Editing a minibinder against ApaG

The binder covered a stretch of β-strands on the protein ApaG from Alphaproteobacteria, together with neighbouring loops and a helical patch. This surface mixed aromatic and aliphatic side chains, arginines and exposed backbone. All structures and binding outcomes described here were computed, and none was measured.

Target sequence: MSDAPEPIHVHVTTRYLAERSDPDHGRYAFSYTVEIRNDGKRPFQLLRRHWLVESDNGHKQEVSGEGVIGQQPRLEPGHSFRYSSWTLLQTPTGHMRGRYYWVDDQGNGFWAPVPPFFFEVPGTRVLN

Starting binder sequence: SEEEILEAIERILRRMSPSTLEDLLDVLQRILASNDPSDSAFSEFLKEIIFLIMMILFDNGIHVAVPVAEREDERRQ

Structure prediction before any mutation:
Amino acid sequence: MSDAPEPIHVHVTTRYLAERSDPDHGRYAFSYTVEIRNDGKRPFQLLRRHWLVESDNGHKQEVSGEGVIGQQPRLEPGHSFRYSSWTLLQTPTGHMRGRYYWVDDQGNGFWAPVPPFFFEVPGTRVLN
Amino acid sequence: SEEEILEAIERILRRMSPSTLEDLLDVLQRILASNDPSDSAFSEFLKEIIFLIMMILFDNGIHVAVPVAEREDERRQ
Repeated sequence: MSDAPEPIHVHVTTRYLAERSDPDHGRYAFSYTVEIRNDGKRPFQLLRRHWLVESDNGHKQEVSGEGVIGQQPRLEPGHSFRYSSWTLLQTPTGHMRGRYYWVDDQGNGFWAPVPPFFFEVPGTRVLN
Repeated sequence: SEEEILEAIERILRRMSPSTLEDLLDVLQRILASNDPSDSAFSEFLKEIIFLIMMILFDNGIHVAVPVAEREDERRQ
């Protein structure tokens, strides 16, 4: 395993939740699944998250909090952690980006960025 | 009935402040994460409450991203 400066890798996939959506009232529900892998040689604990969620109509919302899924998971070297979250958009497309705050077992902390990931209702036509 | 209970819960939730709803959401997420996966009925009920809170916050212009599931069967090295 590489000892790269950013040993935490984050991968996100998205899914439209048709059954929880109500397009006639501007509600588009999605899930996103985050997989986090520790490629480093030390354990890290996820302490905080910070998200920016943006609907394509320009509505932006900041989301922050401690941990994920009500927990502050500790991720051992070579291990992965996976969780799913829900989000609501005002438009059929949008995106999220953000960062997680990690701490090692000596109390040193760092922010790990999450590349932007996109939401899209599948097969959407412009029917305005 | 469950539908009547959820409607009553929604009425109560809509009287709560956004900060109180966010705190409750955090508590519900932690309960969901600690719940036995085989107890699917309780987990699904919690998820319905979580979604109600998300909709209320959304209606008030507050967008939240809400963790709802954890799989611990990830590859171990």

The 77-residue binder laid its third helix against the target's R20, R27, W86 and L88, while a loop and strand ran on toward the target's H79. Each variant was made from the best design so far, called the reference, and compared with it. All edits were in the binder.

1. With K47H, binding was expected to stay level with the reference. In the third helix, histidine lay against the target's W86 as lysine had, suggesting that either a ring or an aliphatic stem could cover this part of the tryptophan. The edit was not kept.

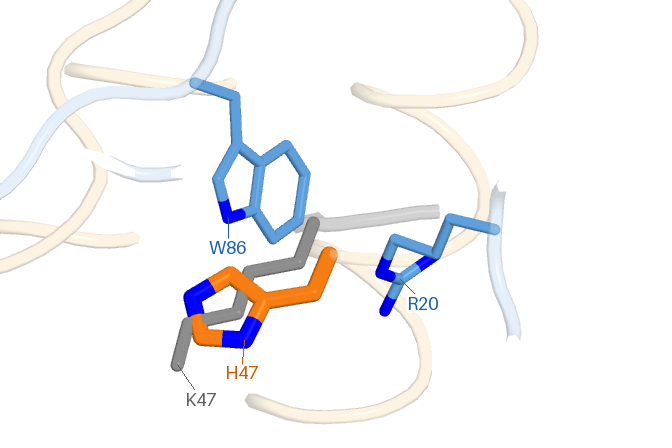
K47H near the target's R20 and W86, with the old side chain gray, the new one orange and target residues blue. The close-ups each come from a single predicted structure, whose polar contacts are dashed; only those that persist from model to model count as bonds in the text.

2. The Q77S variant's predicted affinity stayed about even with the reference. The binder's terminal glutamine had only grazed the target's G78, and serine made no lasting contact, so there was apparently little to lose. Glutamine was retained.

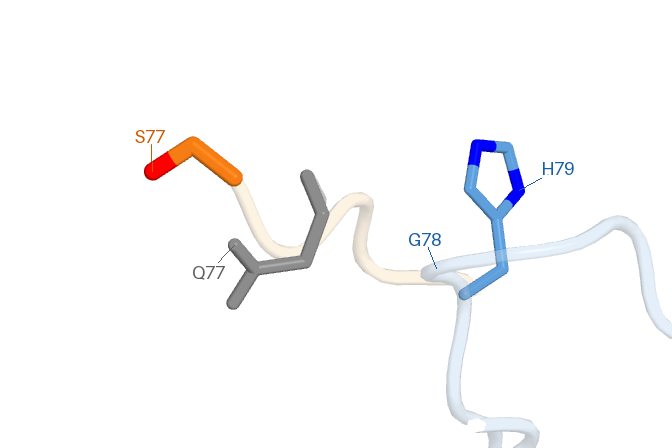
Q77S beside the target's G78 and H79.

3. Following F51D/R71S, the binder was predicted to bind far more weakly. Its helical F51 had rested on the target's R20, W86 and L88, whereas R71, in its strand, only brushed the target's R82. The variant could not be placed reliably on the target. Putting a charge on a largely nonpolar patch seemed the likelier cause, but the paired edits could not be separated, and both were discarded.

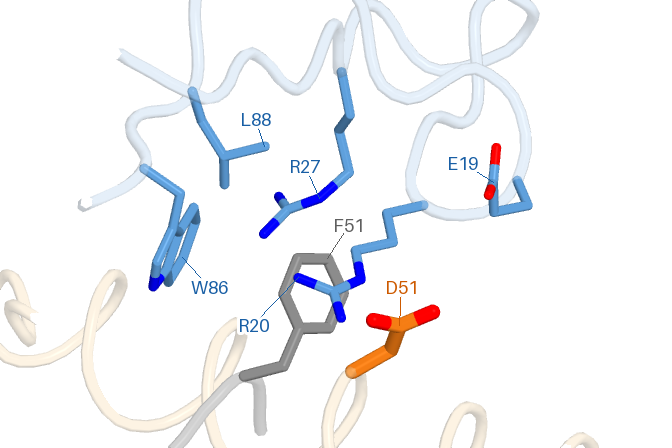
F51D among the target's E19, R20, R27, W86 and L88.

4. For I50V/H63R, binding was expected to match the reference. Both isoleucine and valine at helical position 50 skimmed the target's W86. The binder's loop residue H63 had contacted the target's V53, Q61 and L88 and hydrogen-bonded to Q61, T87 and L88, while arginine merely grazed Q61. The binder's V64 gained contact with that glutamine, but the contacts did not fully explain why the loss cost so little. Neither edit was kept.

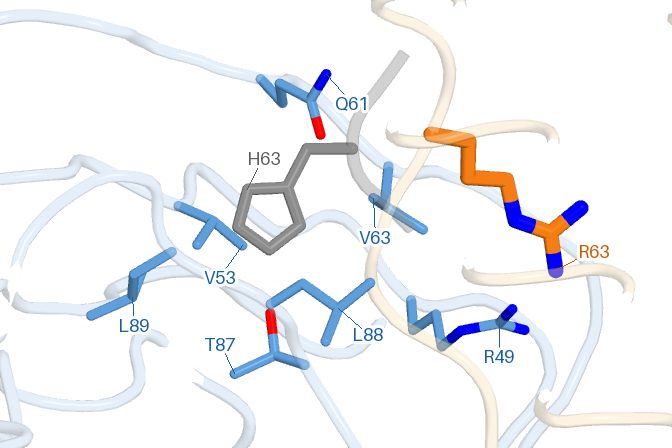
H63R near the target's V53, Q61, T87 and L88.

5. The D73Y variant's predicted affinity rose above the reference. Aspartate in the binder's strand had made no steady contact. Tyrosine lay against the target's L75, H79 and F81 and hydrogen-bonded to H79 and the backbone of E76. A large ring tipped with a hydroxyl probably suited a site that offered both nonpolar surface and polar partners. This variant became the reference.

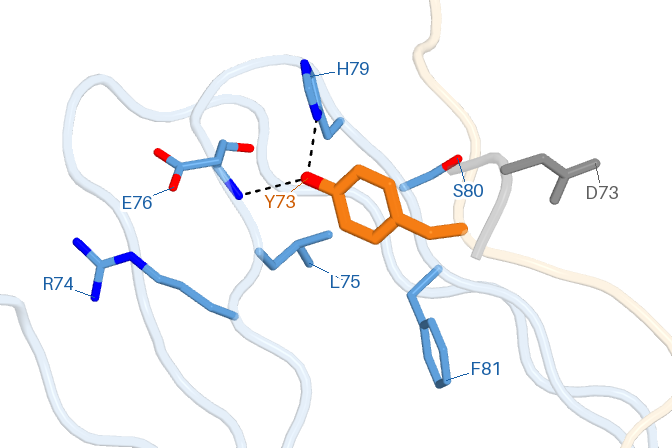
D73Y with the target's L75, E76, H79 and F81, the old binder laid onto the new pose.

6. Following A69I, the binder was predicted to bind more strongly. In the reference, alanine at this strand position scarcely reached the target's I69. The new isoleucine packed against the target's S84, S85 and W86 and paired its backbone with S84. The preceding binder loop also shifted its contacts, losing a backbone bond to the target's W86 and gaining bonds to R49 and S85. A β-branched side chain plausibly favored the extended strand while covering more surface. The edit was carried forward.

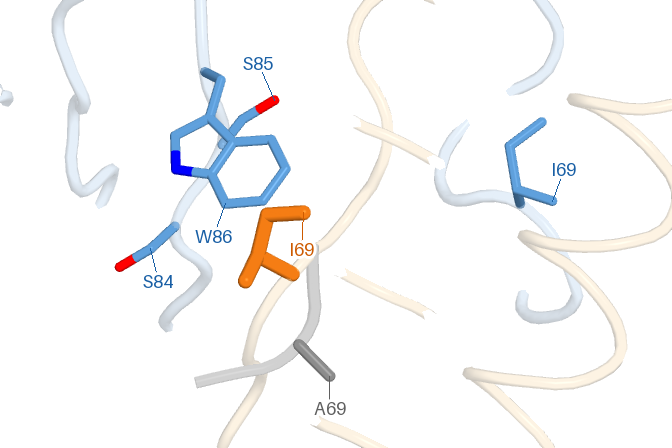
A69I near the target's I69, S84, S85 and W86.

7. With F51Q, binding was expected to fall far below the reference. The binder's phenylalanine had sat among the target's R20, A29, W86 and L88, and with glutamine no dependable arrangement of the complex emerged. An edit here was thus enough by itself to disrupt the model, even without a charge, presumably because a polar amide could not replace the ring's packing. The edit was rejected.

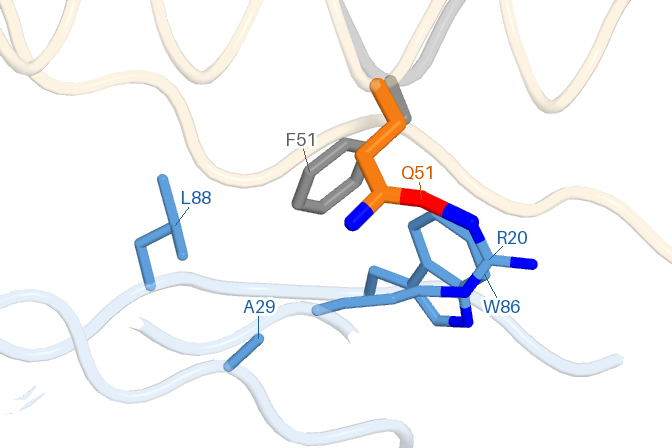
F51Q among the target's R20, A29, W86 and L88.

8. The F51L variant's predicted affinity sank far below the reference. Leucine preserved nonpolar character at the same site, yet the binder again lacked a reliable placement. Taken with the aspartate and glutamine variants, this suggested that the patch around the target's W86 and L88 needed the size and flat face of an aromatic ring. Phenylalanine stayed.

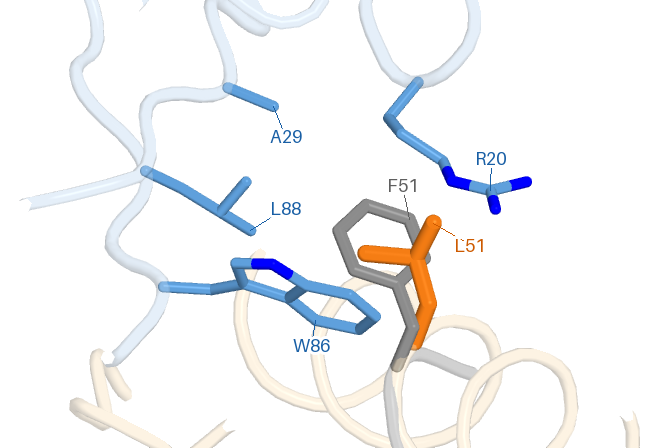
F51L with the target's R20, A29, W86 and L88.

9. Following Y73D, the binder was predicted to bind more weakly. The reversal removed tyrosine's packing on the target's L75, H79 and F81 and its hydrogen bonds to R74, E76 and H79, leaving an aspartate that just reached S80. This supported the reading that tyrosine anchored the binder's strand, and tyrosine was retained.

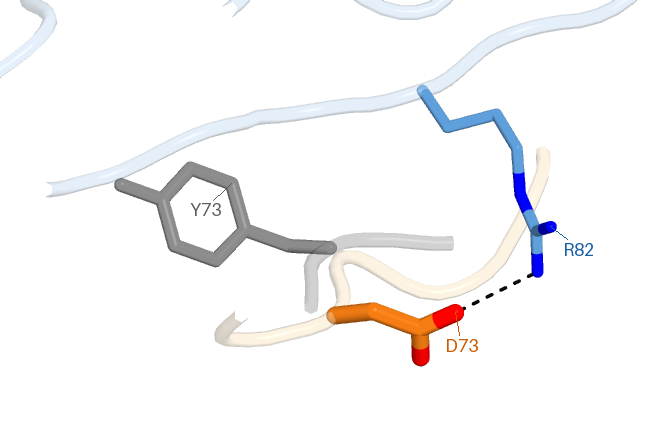
Y73D near the target's R82, the old binder laid onto the new pose.

10. For R76S, binding was expected to remain about unchanged. Arginine in the binder's tail had leaned on the target's G78, whereas serine formed a backbone hydrogen bond with it. Bonds from the binder's V66 also rearranged, with no evident net benefit. The long, charged side chain appeared dispensable, but the reference stood.

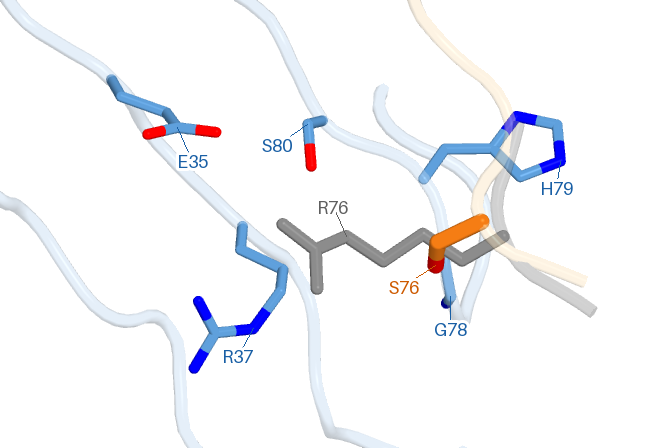
R76S near the target's G78, H79 and S80.

11. The V66Q variant's predicted affinity climbed above the reference. Valine in the binder's loop had contacted the target's Y32, S85 and W86, with a backbone bond to R49. Glutamine still touched Y32, but now reached V63 and T87, hydrogen-bonded to T87 and bonded through its backbone to S85. Its longer stem and polar tip probably fitted this mixed surface better. The variant became the reference.

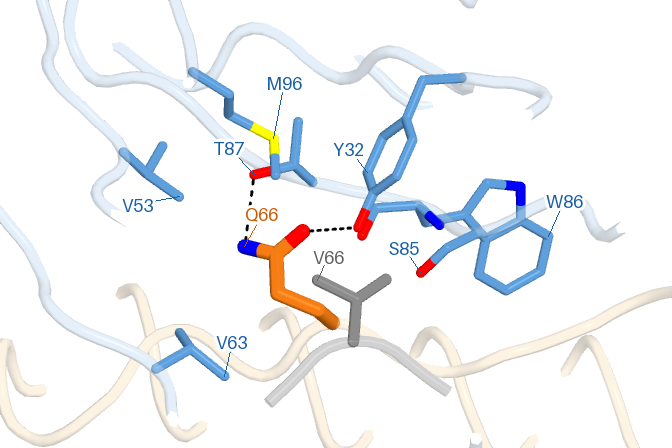
V66Q among the target's Y32, V63, S85, W86 and T87.

12. Following H63S/R75G, the binder was predicted to bind more strongly. By this stage its H63 only skimmed the target's Q61, E62 and V63; serine settled against Q61 and hydrogen-bonded to the backbone of E62. In the binder's tail, glycine gave up most of arginine's contact with the target's H79. A closer-fitting loop or a more flexible tail might have helped, but neither edit was tested alone. Both were carried forward.

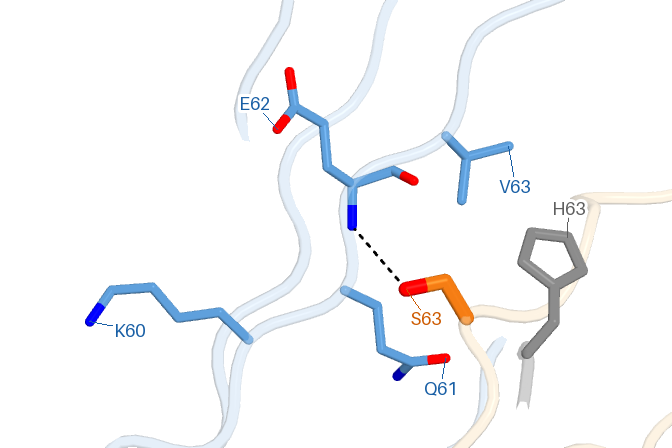
H63S beside the target's K60, Q61, E62 and V63.

13. With R76Q, binding was expected to hold at the reference level. The binder's arginine had touched the target's G78 and hydrogen-bonded to the backbone of P77, while glutamine only brushed G78 and H79. As with serine earlier, the result suggested that this tail side chain contributed little. The edit was set aside.

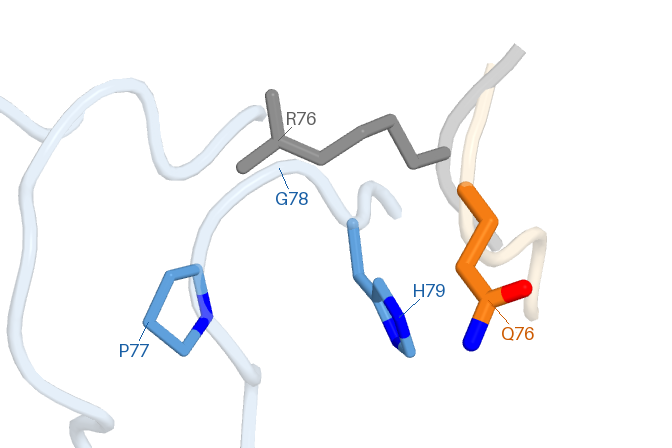
R76Q near the target's P77, G78 and H79.

14. The E74D variant's predicted affinity stayed close to the reference. The shorter acid preserved the backbone pairing between the binder's strand and the target's S80, a contact that did not directly involve the side chain. The edit was not adopted.

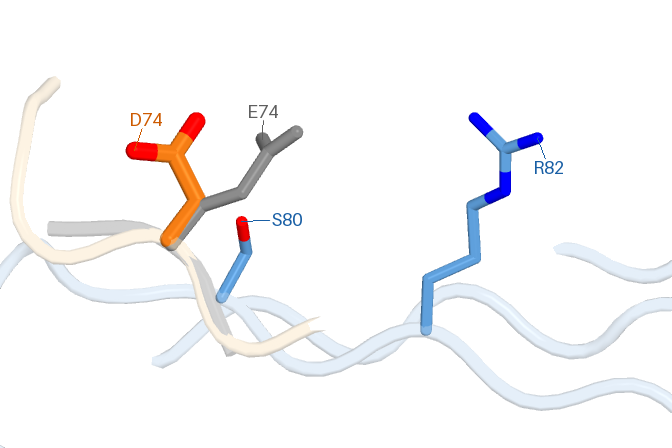
E74D beside the target's S80 and R82.

15. Following M55V, the binder was predicted to bind about as strongly as before. Valine in the third helix met the target's R27 just as methionine had, so a smaller nonpolar group seemed sufficient there. Methionine remained.

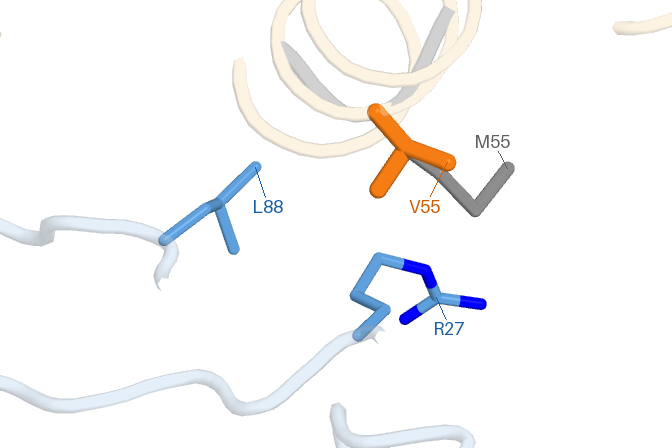
M55V near the target's R27 and L88.

16. For M54K, binding was expected to drop far below the reference. Methionine in the binder's third helix had packed against the target's W86, and with lysine no trustworthy pose was found. The two side chains were similar in length, so the likely problem was a charged tip in a nonpolar contact. The edit was discarded.

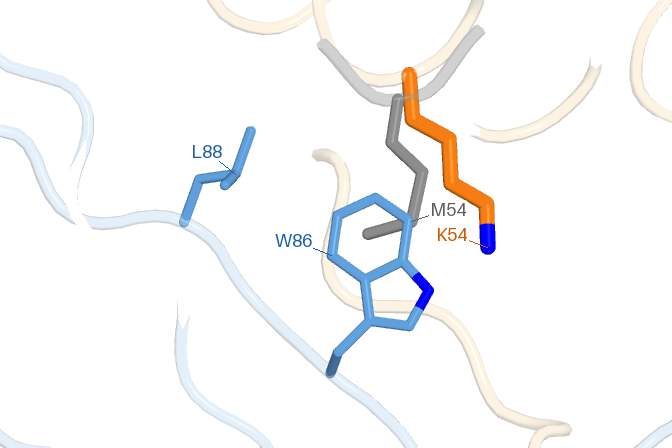
M54K beside the target's W86 and L88.

17. The M55L variant's predicted affinity remained level with the reference. Leucine kept the contact with the target's R27 and added one with L88, without a discernible gain. Along with valine, it suggested that this helical position accepted several nonpolar shapes. The reference was unchanged.

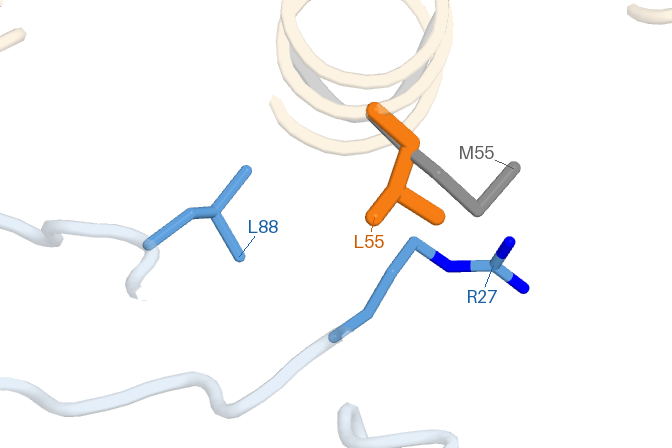
M55L with the target's R27 and L88.

18. Following E74S, the binder was predicted to bind about as well as before. Serine maintained the backbone bond to the target's S80, as glutamate and aspartate had, implying that charge mattered little at this strand position. The edit was not kept.

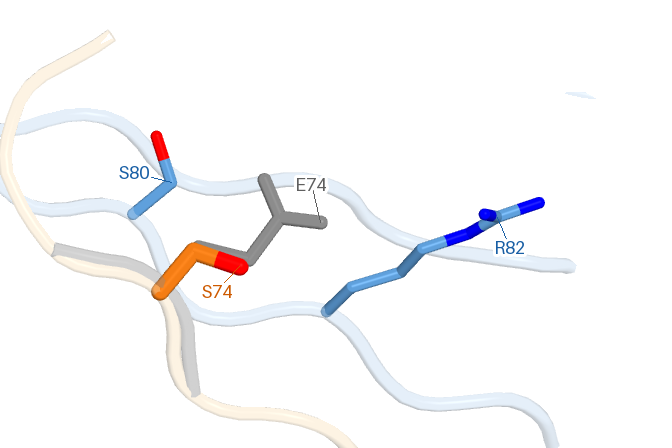
E74S near the target's S80 and R82.

The best design overall was the variant from paragraph 12, carrying H63S/V66Q/A69I/D73Y/R75G. It was predicted to bind far better than the starting binder, with a confidently modelled interface.

Final binder sequence: SEEEILEAIERILRRMSPSTLEDLLDVLQRILASNDPSDSAFSEFLKEIIFLIMMILFDNGISVAQPVIEREYEGRQ

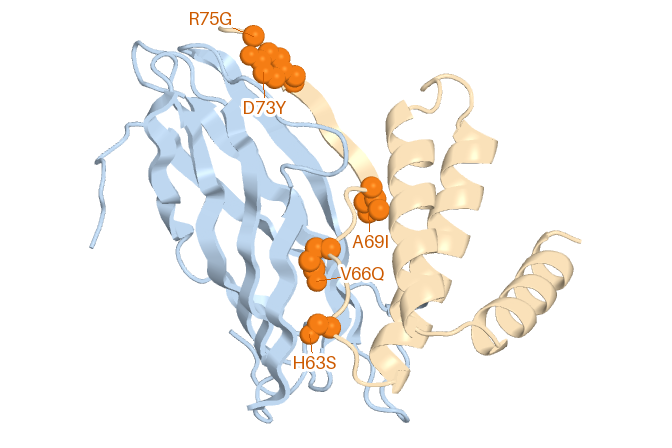
The whole final complex, with the target pale blue, the binder pale orange and side chains that differ from the start as orange spheres.

The predictions favored a binder that covered the target's W86 and L88 with a nonpolar helical face. That face called for phenylalanine at binder position 51 and methionine at 54. A charge at 54, or a polar or smaller aliphatic residue at 51, was the thing to avoid. The binder's F58 on the target's R27, L88 and L89, and its E48 salt bridge to R20, also belonged to the modelled interface but were never edited.

Beyond the helix, the predictions favored a strand paired with the target's backbone at S80, R82 and S84. It was best served by a branched nonpolar isoleucine at binder position 69 and a tyrosine at 73 that both packed and hydrogen-bonded around the target's H79; aspartate there was disfavored. In the binder's loop, glutamine at 66 supplied a polar reach to the target's T87, while serine at 63 was favored only as tested, together with glycine at 75. Binder positions 47, 55, 74, 76 and 77 accepted the substitutions tried with little predicted effect on binding.